# Nanobody substitutions against a CorA-like magnesium transporter

The target was a CorA-like Mg2+ transporter protein from Clostridium.

Target sequence: MIQIYKSISESNPSLKTLDNLEPGCWINIVAPSDEELILISKKTGVPLPFLKAPLDDEETSRIDIEDNCLLVVVDIPFTEMEDNSLTYDTYPLAIIHTEKQLITVCLKNSRILQTS

Starting nanobody, numbered sequentially along the chain: QVQLQESGGGLVQAGGSLRLSCAASGSIFRVELMGWYRQAPGKQRELVAHSFRGGNTFYADSVKGRFTISRDNAKNTVYLQMNSLKPEDTAVYYCNAFVILGGGELGFYWGQGTQVTVSS

In silico complex, binder last:
């Protein structure tokens, strides 16, 4: 699933095609398919391995730089209901910066908080 | 919940220097990224520099060698030292932060902006 915030002042995602990307937009990616990641890599210039980093839940926290893209991988907590009890787990979140976009990739959907 | 406050903007002659500051306040678990964007009249907002937790930095090509970003993690504060300023650096400068809040929420926050004007 791909959500695109068209400007830094938007509080809600809007559906748009990757053909209409603007500088300064935020691309939030949740549980993507390989086809979705290949398309994003092509449209943004982000190395495909950077986009795939959070798809391995064995991924450790790190920082990488390639092709003027910066990758930061962090573990974030998630709370899930399982058999009427709460469970806590961590999942890797990729935070990717280019000159034009902020990109986040995770297997799990995080609640997003912004100011306008 | 989270607020960013910029300071340090102003008027300066070309070749001069300014230092911007931005402090993040509020209920923050961990600040992953702080940085600076700028927007000149009639132009899109552009990235200037980022500072990541752990000390890595990223700079736009137009400012490399002239600008230095640093941060004080104890104060959740980022600084931008701007040297050898040019008229094309004239813009409103916005602080930005990407944070992790309690419970796994992702916070993406902007400051109000501070005007930098470089006269020739």
């Amino acid at each position: 699933m791909i959500q695109i915030y068209k400007s830094i002042s938007e509080s809600n995602p809007s559906l748009k095609t990757l053909d209409n990307l603007e500088p300064g937009c935020w691309i939030n990616i949740v549980a993507p398919s390989d086809e979705e990641l290949i398309l994003i890599s092509k449209k943004t210039g982000v190395p495909l391995p950077f986009l795939k980093a959070p798809l391995d839940d064995e991924e450790t926290s790190r920082i990488d730089i390639e092709d003027n893209c910066l990758l930061v991988v962090v573990d974030i907590p998630f709370t899930e209901m399982e058999d009427n009890s709460l469970t806590y787990d961590t999942y890797p979140l990729a935070i990717i910066h280019t000159e034009k976009q902020l990109i986040t990739v995770c297997l799990k959907n995080s609640r997003i908080l912004q100011t306008s | 919940q989270v607020q960013l406050q910029e300071s340090g903007g102003g008027l300066v002659q070309a070749g001069g220097s300014l230092r911007l500051s931005c402090a993040a306040s509020g209920s923050i678990f961990r600040v992953e990224l702080m940085g600076w964007y700028r927007q000149a009249p009639g132009k899109q907002r552009e990235l200037v520099a980022h500072s990541f937790r752990g000390g890595n930095t990223f700079y736009a090509d137009s400012v490399k060698g002239r600008f230095t970003i640093s941060r004080d993690n104890a104060k959740n504060t980022v600084y931008l030292q701007m040297n050898s300023l040019k008229p094309e650096d004239t813009a409103v400068y916005y602080c930005n932060a990407f944070v992790i809040l309690g419970g796994g929420e992702l916070g993406f926050y902007w400051g109000q902006g501070t005007q930098v004007t470089v006269s020739s």

All structures and binding effects reported here were computed, not measured.

## Round 1

Changing Phe98 to Val and Glu105 to Asp gave a poorer predicted binder than the starting design. Binder Phe98, in CDR3, had rested on the target's strand residues Trp26, Ile95, Leu102 and Thr104, and Glu105 on target Arg111 and Leu113. Valine may have been too short for the largely hydrophobic strand surface, although no reliable complex emerged.

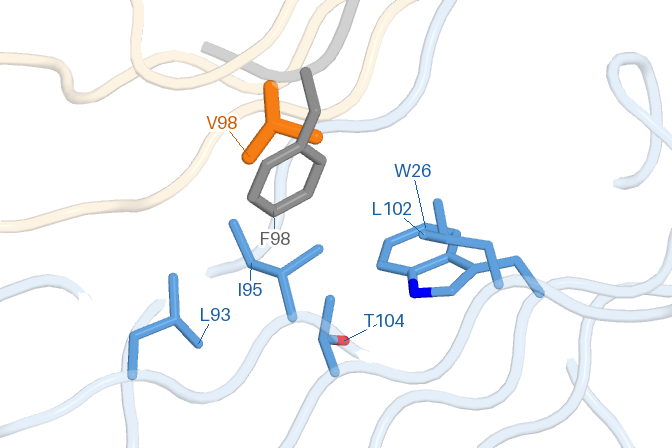
Phe98 to Val near target Trp26, Ile95 and Leu102, with the old side chain gray, the new one orange and target residues blue. Here and below, any dashes link polar atoms that lie close in one sampled model; the text counts only contacts that most of the models share.

## Round 2

The calculation disfavored Phe58 to Asp, Gly104 to Leu and Glu105 to Tyr. These substitutions replaced a ring touching target Glu99 with a potentially repulsive acid and added bulk near target Pro77 and Arg111. The variant could not be placed confidently, leaving the cause unresolved.

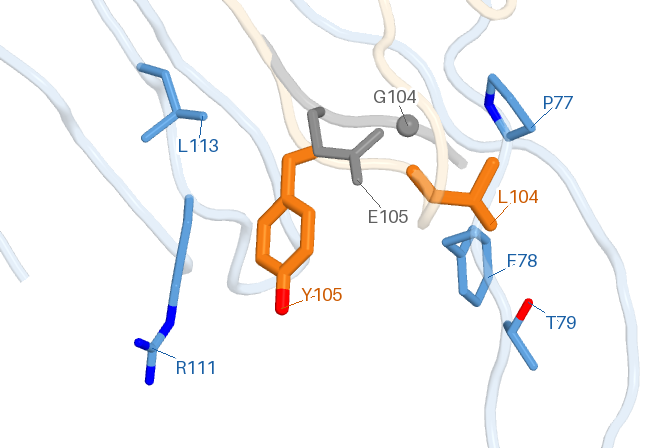
Glu105 to Tyr and Gly104 to Leu near target Pro77, Arg111 and Leu113.

## Round 3

Together, Phe98 to Leu, Leu101 to Tyr and Glu105 to Asp were predicted to strengthen binding greatly, and this variant became the running best. Binder Asp105 added a salt bridge to target Arg111 and a hydrogen bond to its backbone. Leu98 retained target Trp26 and Ile95, Tyr101 stayed against target Leu113, and binder Phe29 gained contact with target Pro77.

The shorter acid may have positioned its charge better. Asp105 had also appeared in round 1, however, so the gain seemed to require Leu98, Tyr101 or both.

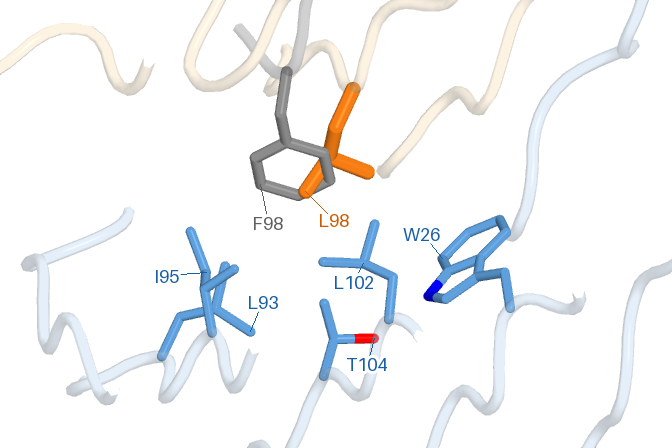
Phe98 to Leu beside target Trp26, Leu93 and Ile95.

## Round 4

A far poorer predicted binder resulted from Phe58 to Pro, Gly102 to Arg and Tyr109 to His. In the running best, Phe58 lay across target Leu70, His97, Thr98 and Glu99, and Tyr109 met target Gln114 and Thr115. Proline could have removed packing and distorted the backbone, but the new arrangement was uncertain.

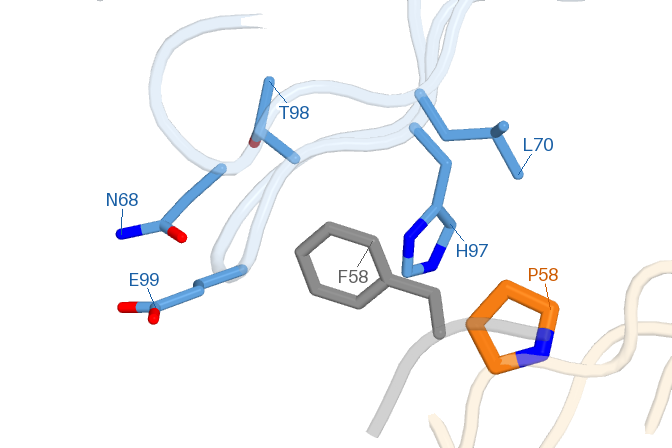
Phe58 to Pro near target Leu70, His97 and Glu99.

## Round 5

Phe52 to Tyr with Ile100 to Val was predicted to weaken binding. Binder Tyr52 kept target Leu70, Val72 and Ile95 but lost His97, while Val100 preserved the contact with target Ile76. The added hydroxyl may have been costly to bury among nonpolar side chains.

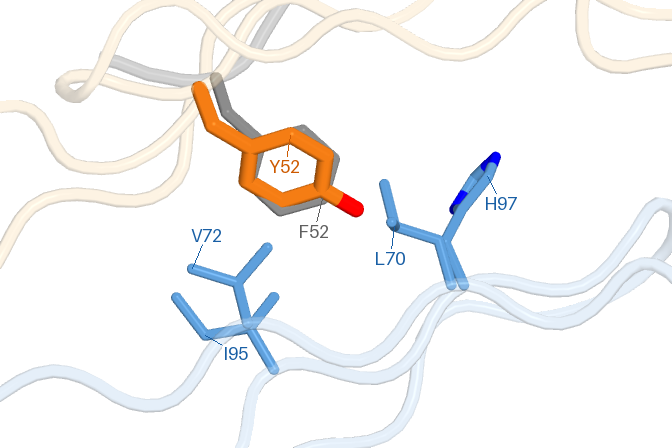
Phe52 to Tyr among target Leu70, Val72, Ile95 and His97.

## Round 6

Phe58 to Tyr and Phe108 to Asp were strongly disfavored by the calculation. Binder Phe108 had leaned against target Trp26 and Leu102, where a carboxylate would probably lose water without finding a partner. No dependable pose was available to separate this from the effect of Tyr58.

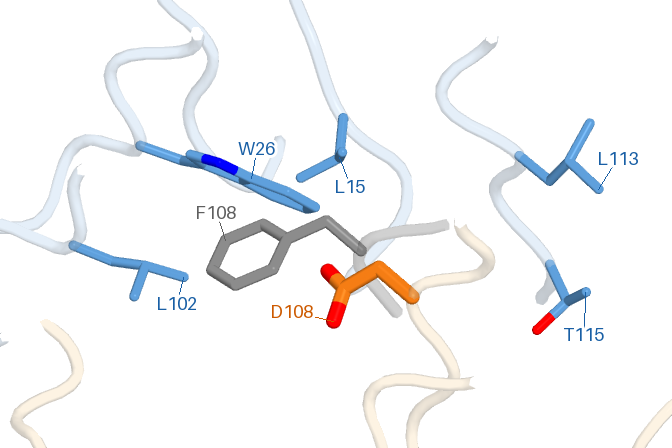
Phe108 to Asp near target Trp26, Leu102 and Leu113.

## Round 7

Substituting Arg30 to Glu, Thr57 to Asn and Phe108 to Ala produced a much poorer predicted binder. Binder Arg30's hydrogen bond to the target Asp75 backbone disappeared, and neither Glu30 nor Asn57 held a consistent contact. Ala108 still touched target Trp26 and formed a backbone hydrogen bond with Leu113, but no longer reached Leu102. Binder Asp105 also lost its bond to the target Arg111 backbone, so several losses probably contributed.

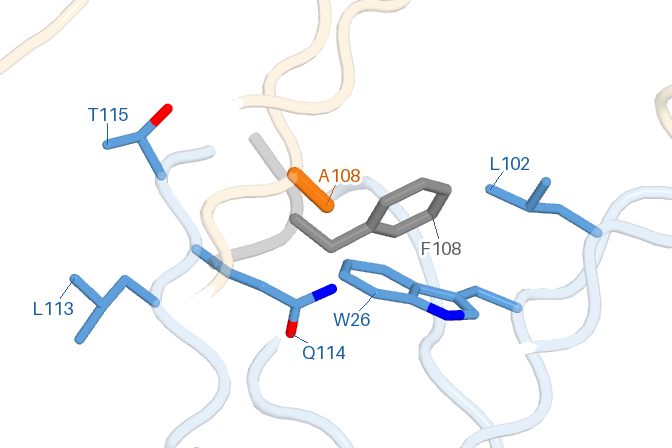
Phe108 to Ala beside target Trp26, Leu102 and Leu113.

## Round 8

Leu33 to Ile, Phe52 to Tyr and Ile100 to Arg were predicted to weaken binding sharply. All three original residues had made hydrophobic contacts, including Leu33 with target Leu102 and Ile100 with target Ile76. Placing a charge beside Ile76 was one plausible liability, though the variant gave no trustworthy structure.

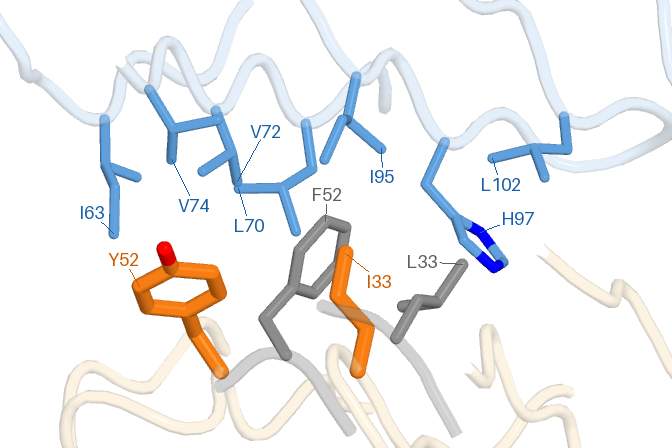
Phe52 to Tyr and Leu33 to Ile near target Leu70, Ile95 and Leu102.

## Round 9

The calculation heavily disfavored Glu32 to Lys, Phe58 to Tyr and Tyr59 to Phe. Binder Glu32 had contacted target Val74 and Ile95, whereas Tyr59 only grazed target Glu99. The binding mode was unresolved. Tyr58 was shared with round 6, but the charge reversal at position 32 could equally have mattered.

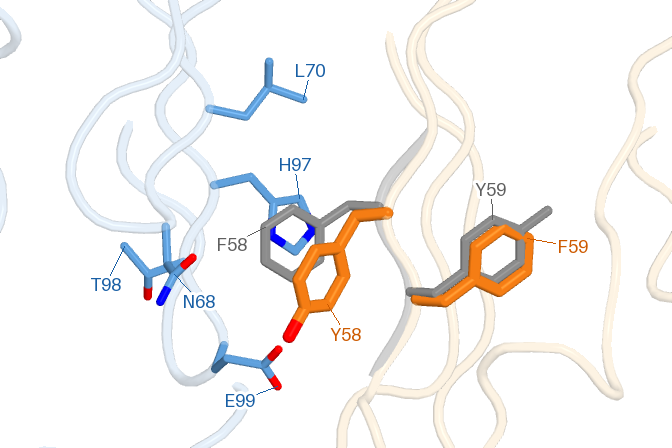
Phe58 to Tyr and Tyr59 to Phe, laid onto the earlier design's pose, near target Leu70, His97 and Glu99.

## Round 10

With Phe58 to Ser and Gly104 to Lys, the nanobody was a far poorer predicted binder. The backbone of binder Gly104 had formed hydrogen bonds with target Pro77 and Ser110. A side chain may have obstructed that close approach, and serine probably covered less surface than the ring. The modelled complex was too uncertain to confirm either idea.

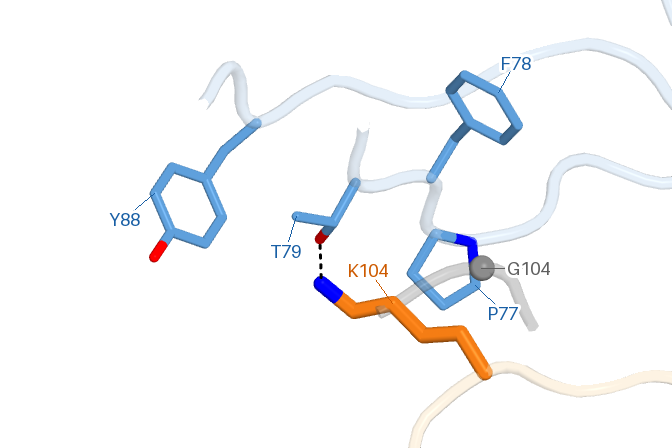
Gly104 to Lys near target Pro77, Phe78 and Thr79.

## Round 11

Asn56 to Ala, Gly107 to Ala and Phe108 to Met were favored by the calculation and entered the running best. Binder Met108 kept target Trp26, gave up Leu102 and hydrogen-bonded through its backbone to Thr115. Binder Leu106 gained target Thr104, while both alanines only brushed the target. Flexible methionine may have let CDR3 settle differently, but other contacts were lost, including binder Leu98 with target Ile95, so the explanation remained incomplete.

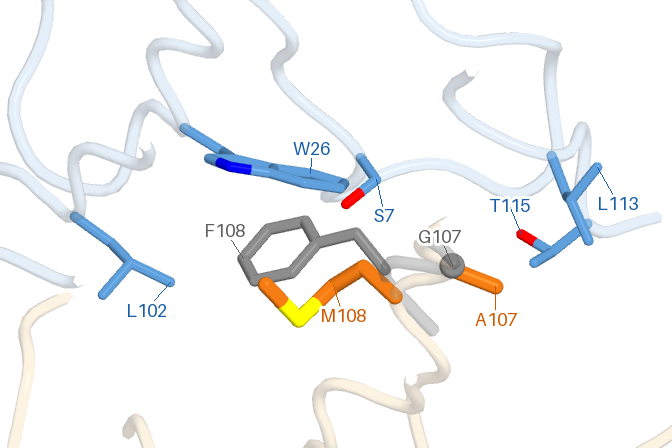
Phe108 to Met and Gly107 to Ala near target Trp26, Leu113 and Thr115.

## Round 12

Combining Phe52 to Tyr, Gly54 to Gln and Ile100 to Val was predicted to weaken binding. Binder Tyr52 now hydrogen-bonded to target His97, Gln54 made only glancing contacts, and Val100 remained on target Ile76. Binder Glu32 lost target Ile95. The new bond may not have repaid the cost of burying a hydroxyl.

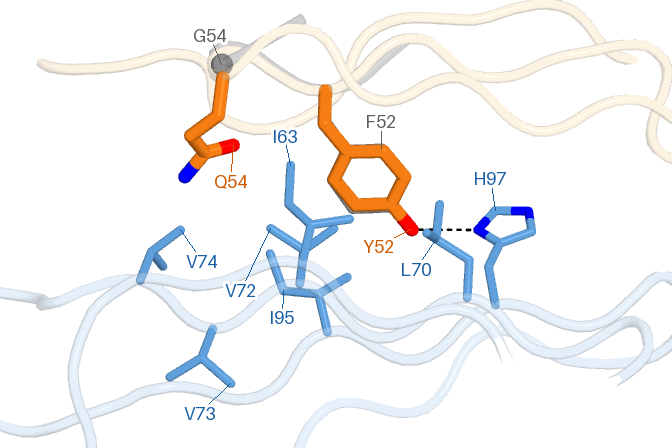
Phe52 to Tyr and Gly54 to Gln near target Ile63, Val72 and His97.

## Round 13

Predicted binding was essentially unchanged by Glu32 to Leu, Ile100 to Val and Gly102 to Leu, so the running best was retained. Binder Leu32 kept target Ile95 but lost Val74, Val100 still met target Ile76, and the binder's new Leu102 rested on target Pro77. Gains and losses may have cancelled.

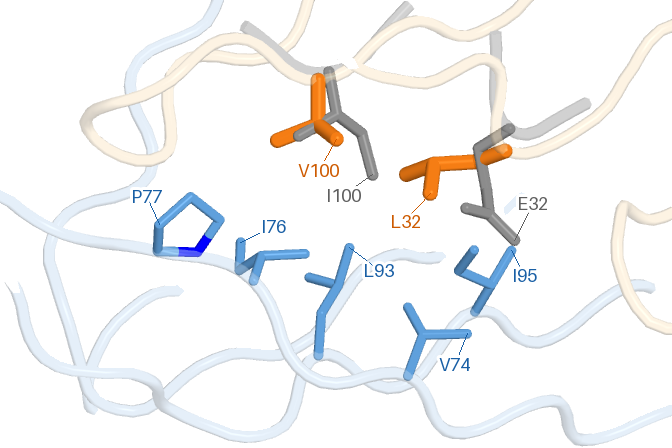
Glu32 to Leu and Ile100 to Val near target Val74, Ile76 and Ile95.

## Round 14

Arg30 to Lys, Leu98 to Pro and Asp105 to Lys yielded a much poorer predicted binder. Binder Lys105 put a positive charge where aspartate had paired with target Arg111, and proline may have disrupted the base of CDR3 near target Trp26. Without a credible pose, both explanations stayed tentative.

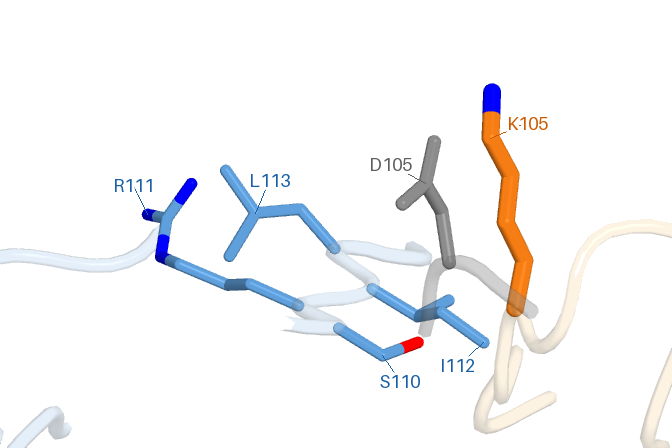
Asp105 to Lys beside target Arg111 and Leu113.

## Round 15

Ile100 to Val with Leu106 to Phe gave a better predicted binder, which became the running best. Binder Phe106 kept target Trp26, Leu93 and Thr104 and extended to Asn28, Cys106 and Ser110, although the backbone hydrogen bonds with target Arg111 and Leu113 were lost. Binder framework residues Tyr37, Gln44 and Arg45 gained target Ser7, Pro23 and Lys6, respectively. The larger ring was the likelier contributor, since Val100 merely preserved contact with target Ile76, but it was not tested alone.

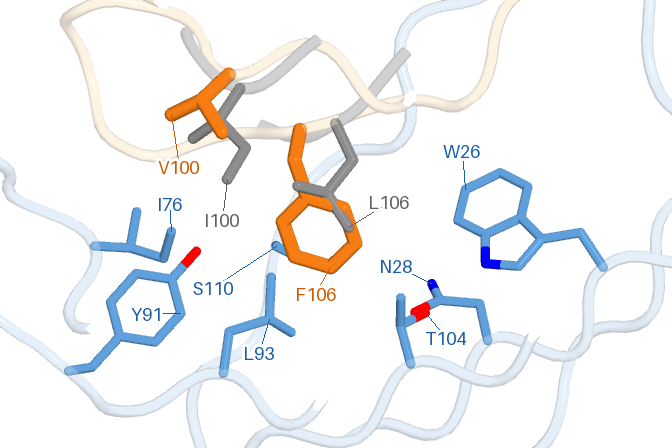
Leu106 to Phe and Ile100 to Val near target Trp26, Asn28, Ile76 and Leu93.

## Round 16

The calculation disfavored Phe106 to Leu with Met108 to Phe. The pose shifted, and binder Phe108 touched target Ile8, Trp26 and Leu102. Leu106 recovered the backbone bonds with target Arg111 and Leu113 but packed only against Ile112, and the framework contacts gained in round 15 disappeared. Broad packing at position 106 appeared to matter more than those bonds.

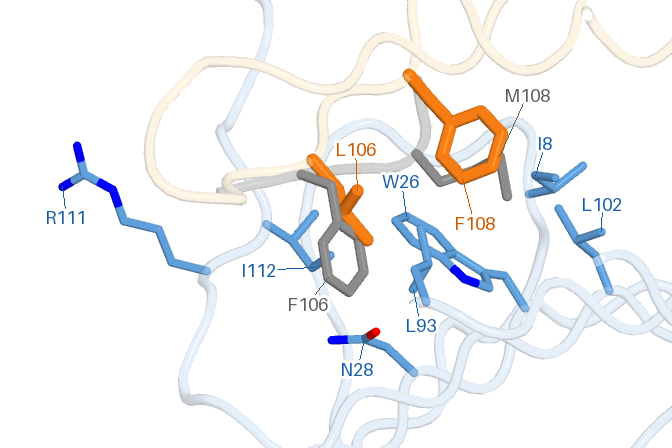
Phe106 to Leu and Met108 to Phe near target Trp26, Leu102 and Ile112.

## Final design and predicted preferences

The round 15 design was the best overall and a far better predicted binder than the start. It carried Asn56 to Ala, Phe98 to Leu, Ile100 to Val, Leu101 to Tyr, Glu105 to Asp, Leu106 to Phe, Gly107 to Ala and Phe108 to Met.

Final sequence: QVQLQESGGGLVQAGGSLRLSCAASGSIFRVELMGWYRQAPGKQRELVAHSFRGGATFYADSVKGRFTISRDNAKNTVYLQMNSLKPEDTAVYYCNALVVYGGGDFAMYWGQGTQVTVSS

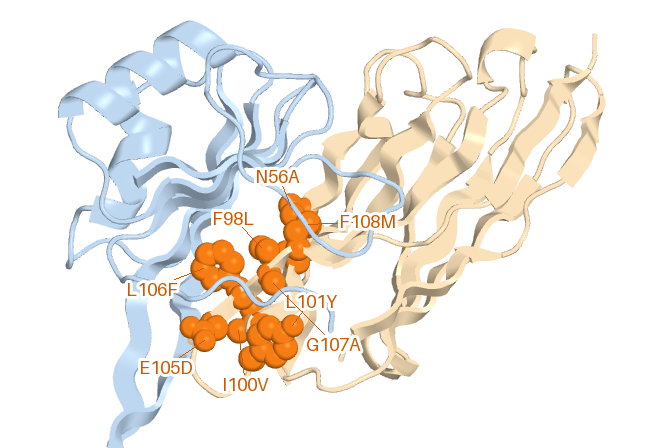
The final complex, with the target pale blue, the binder pale orange and side chains that differ from the start as orange spheres.

Because substitutions always came in groups, preferences at single positions were inferred. The predictions favored hydrophobic coverage of the target's strands around Trp26, Leu93 and Ile95, supplied by binder Phe106, Met108 and Leu98, with valine or isoleucine at binder position 100 against target Ile76. In CDR2, they favored keeping Phe52 and Phe58 around target Leu70. Binder Arg30 and His50 provided hydrogen bonds to the target's Asp75 backbone and His97, respectively. An acid at binder position 105 appeared to suit target Arg111, although that salt bridge was not among the final contacts.

The predictions disfavored variants with a hydroxyl added at binder position 52, any tested replacement of Phe58, a bulky residue in place of Gly104, valine or proline at 98, alanine or aspartate at 108, or a positive charge at 32, 100 or 105.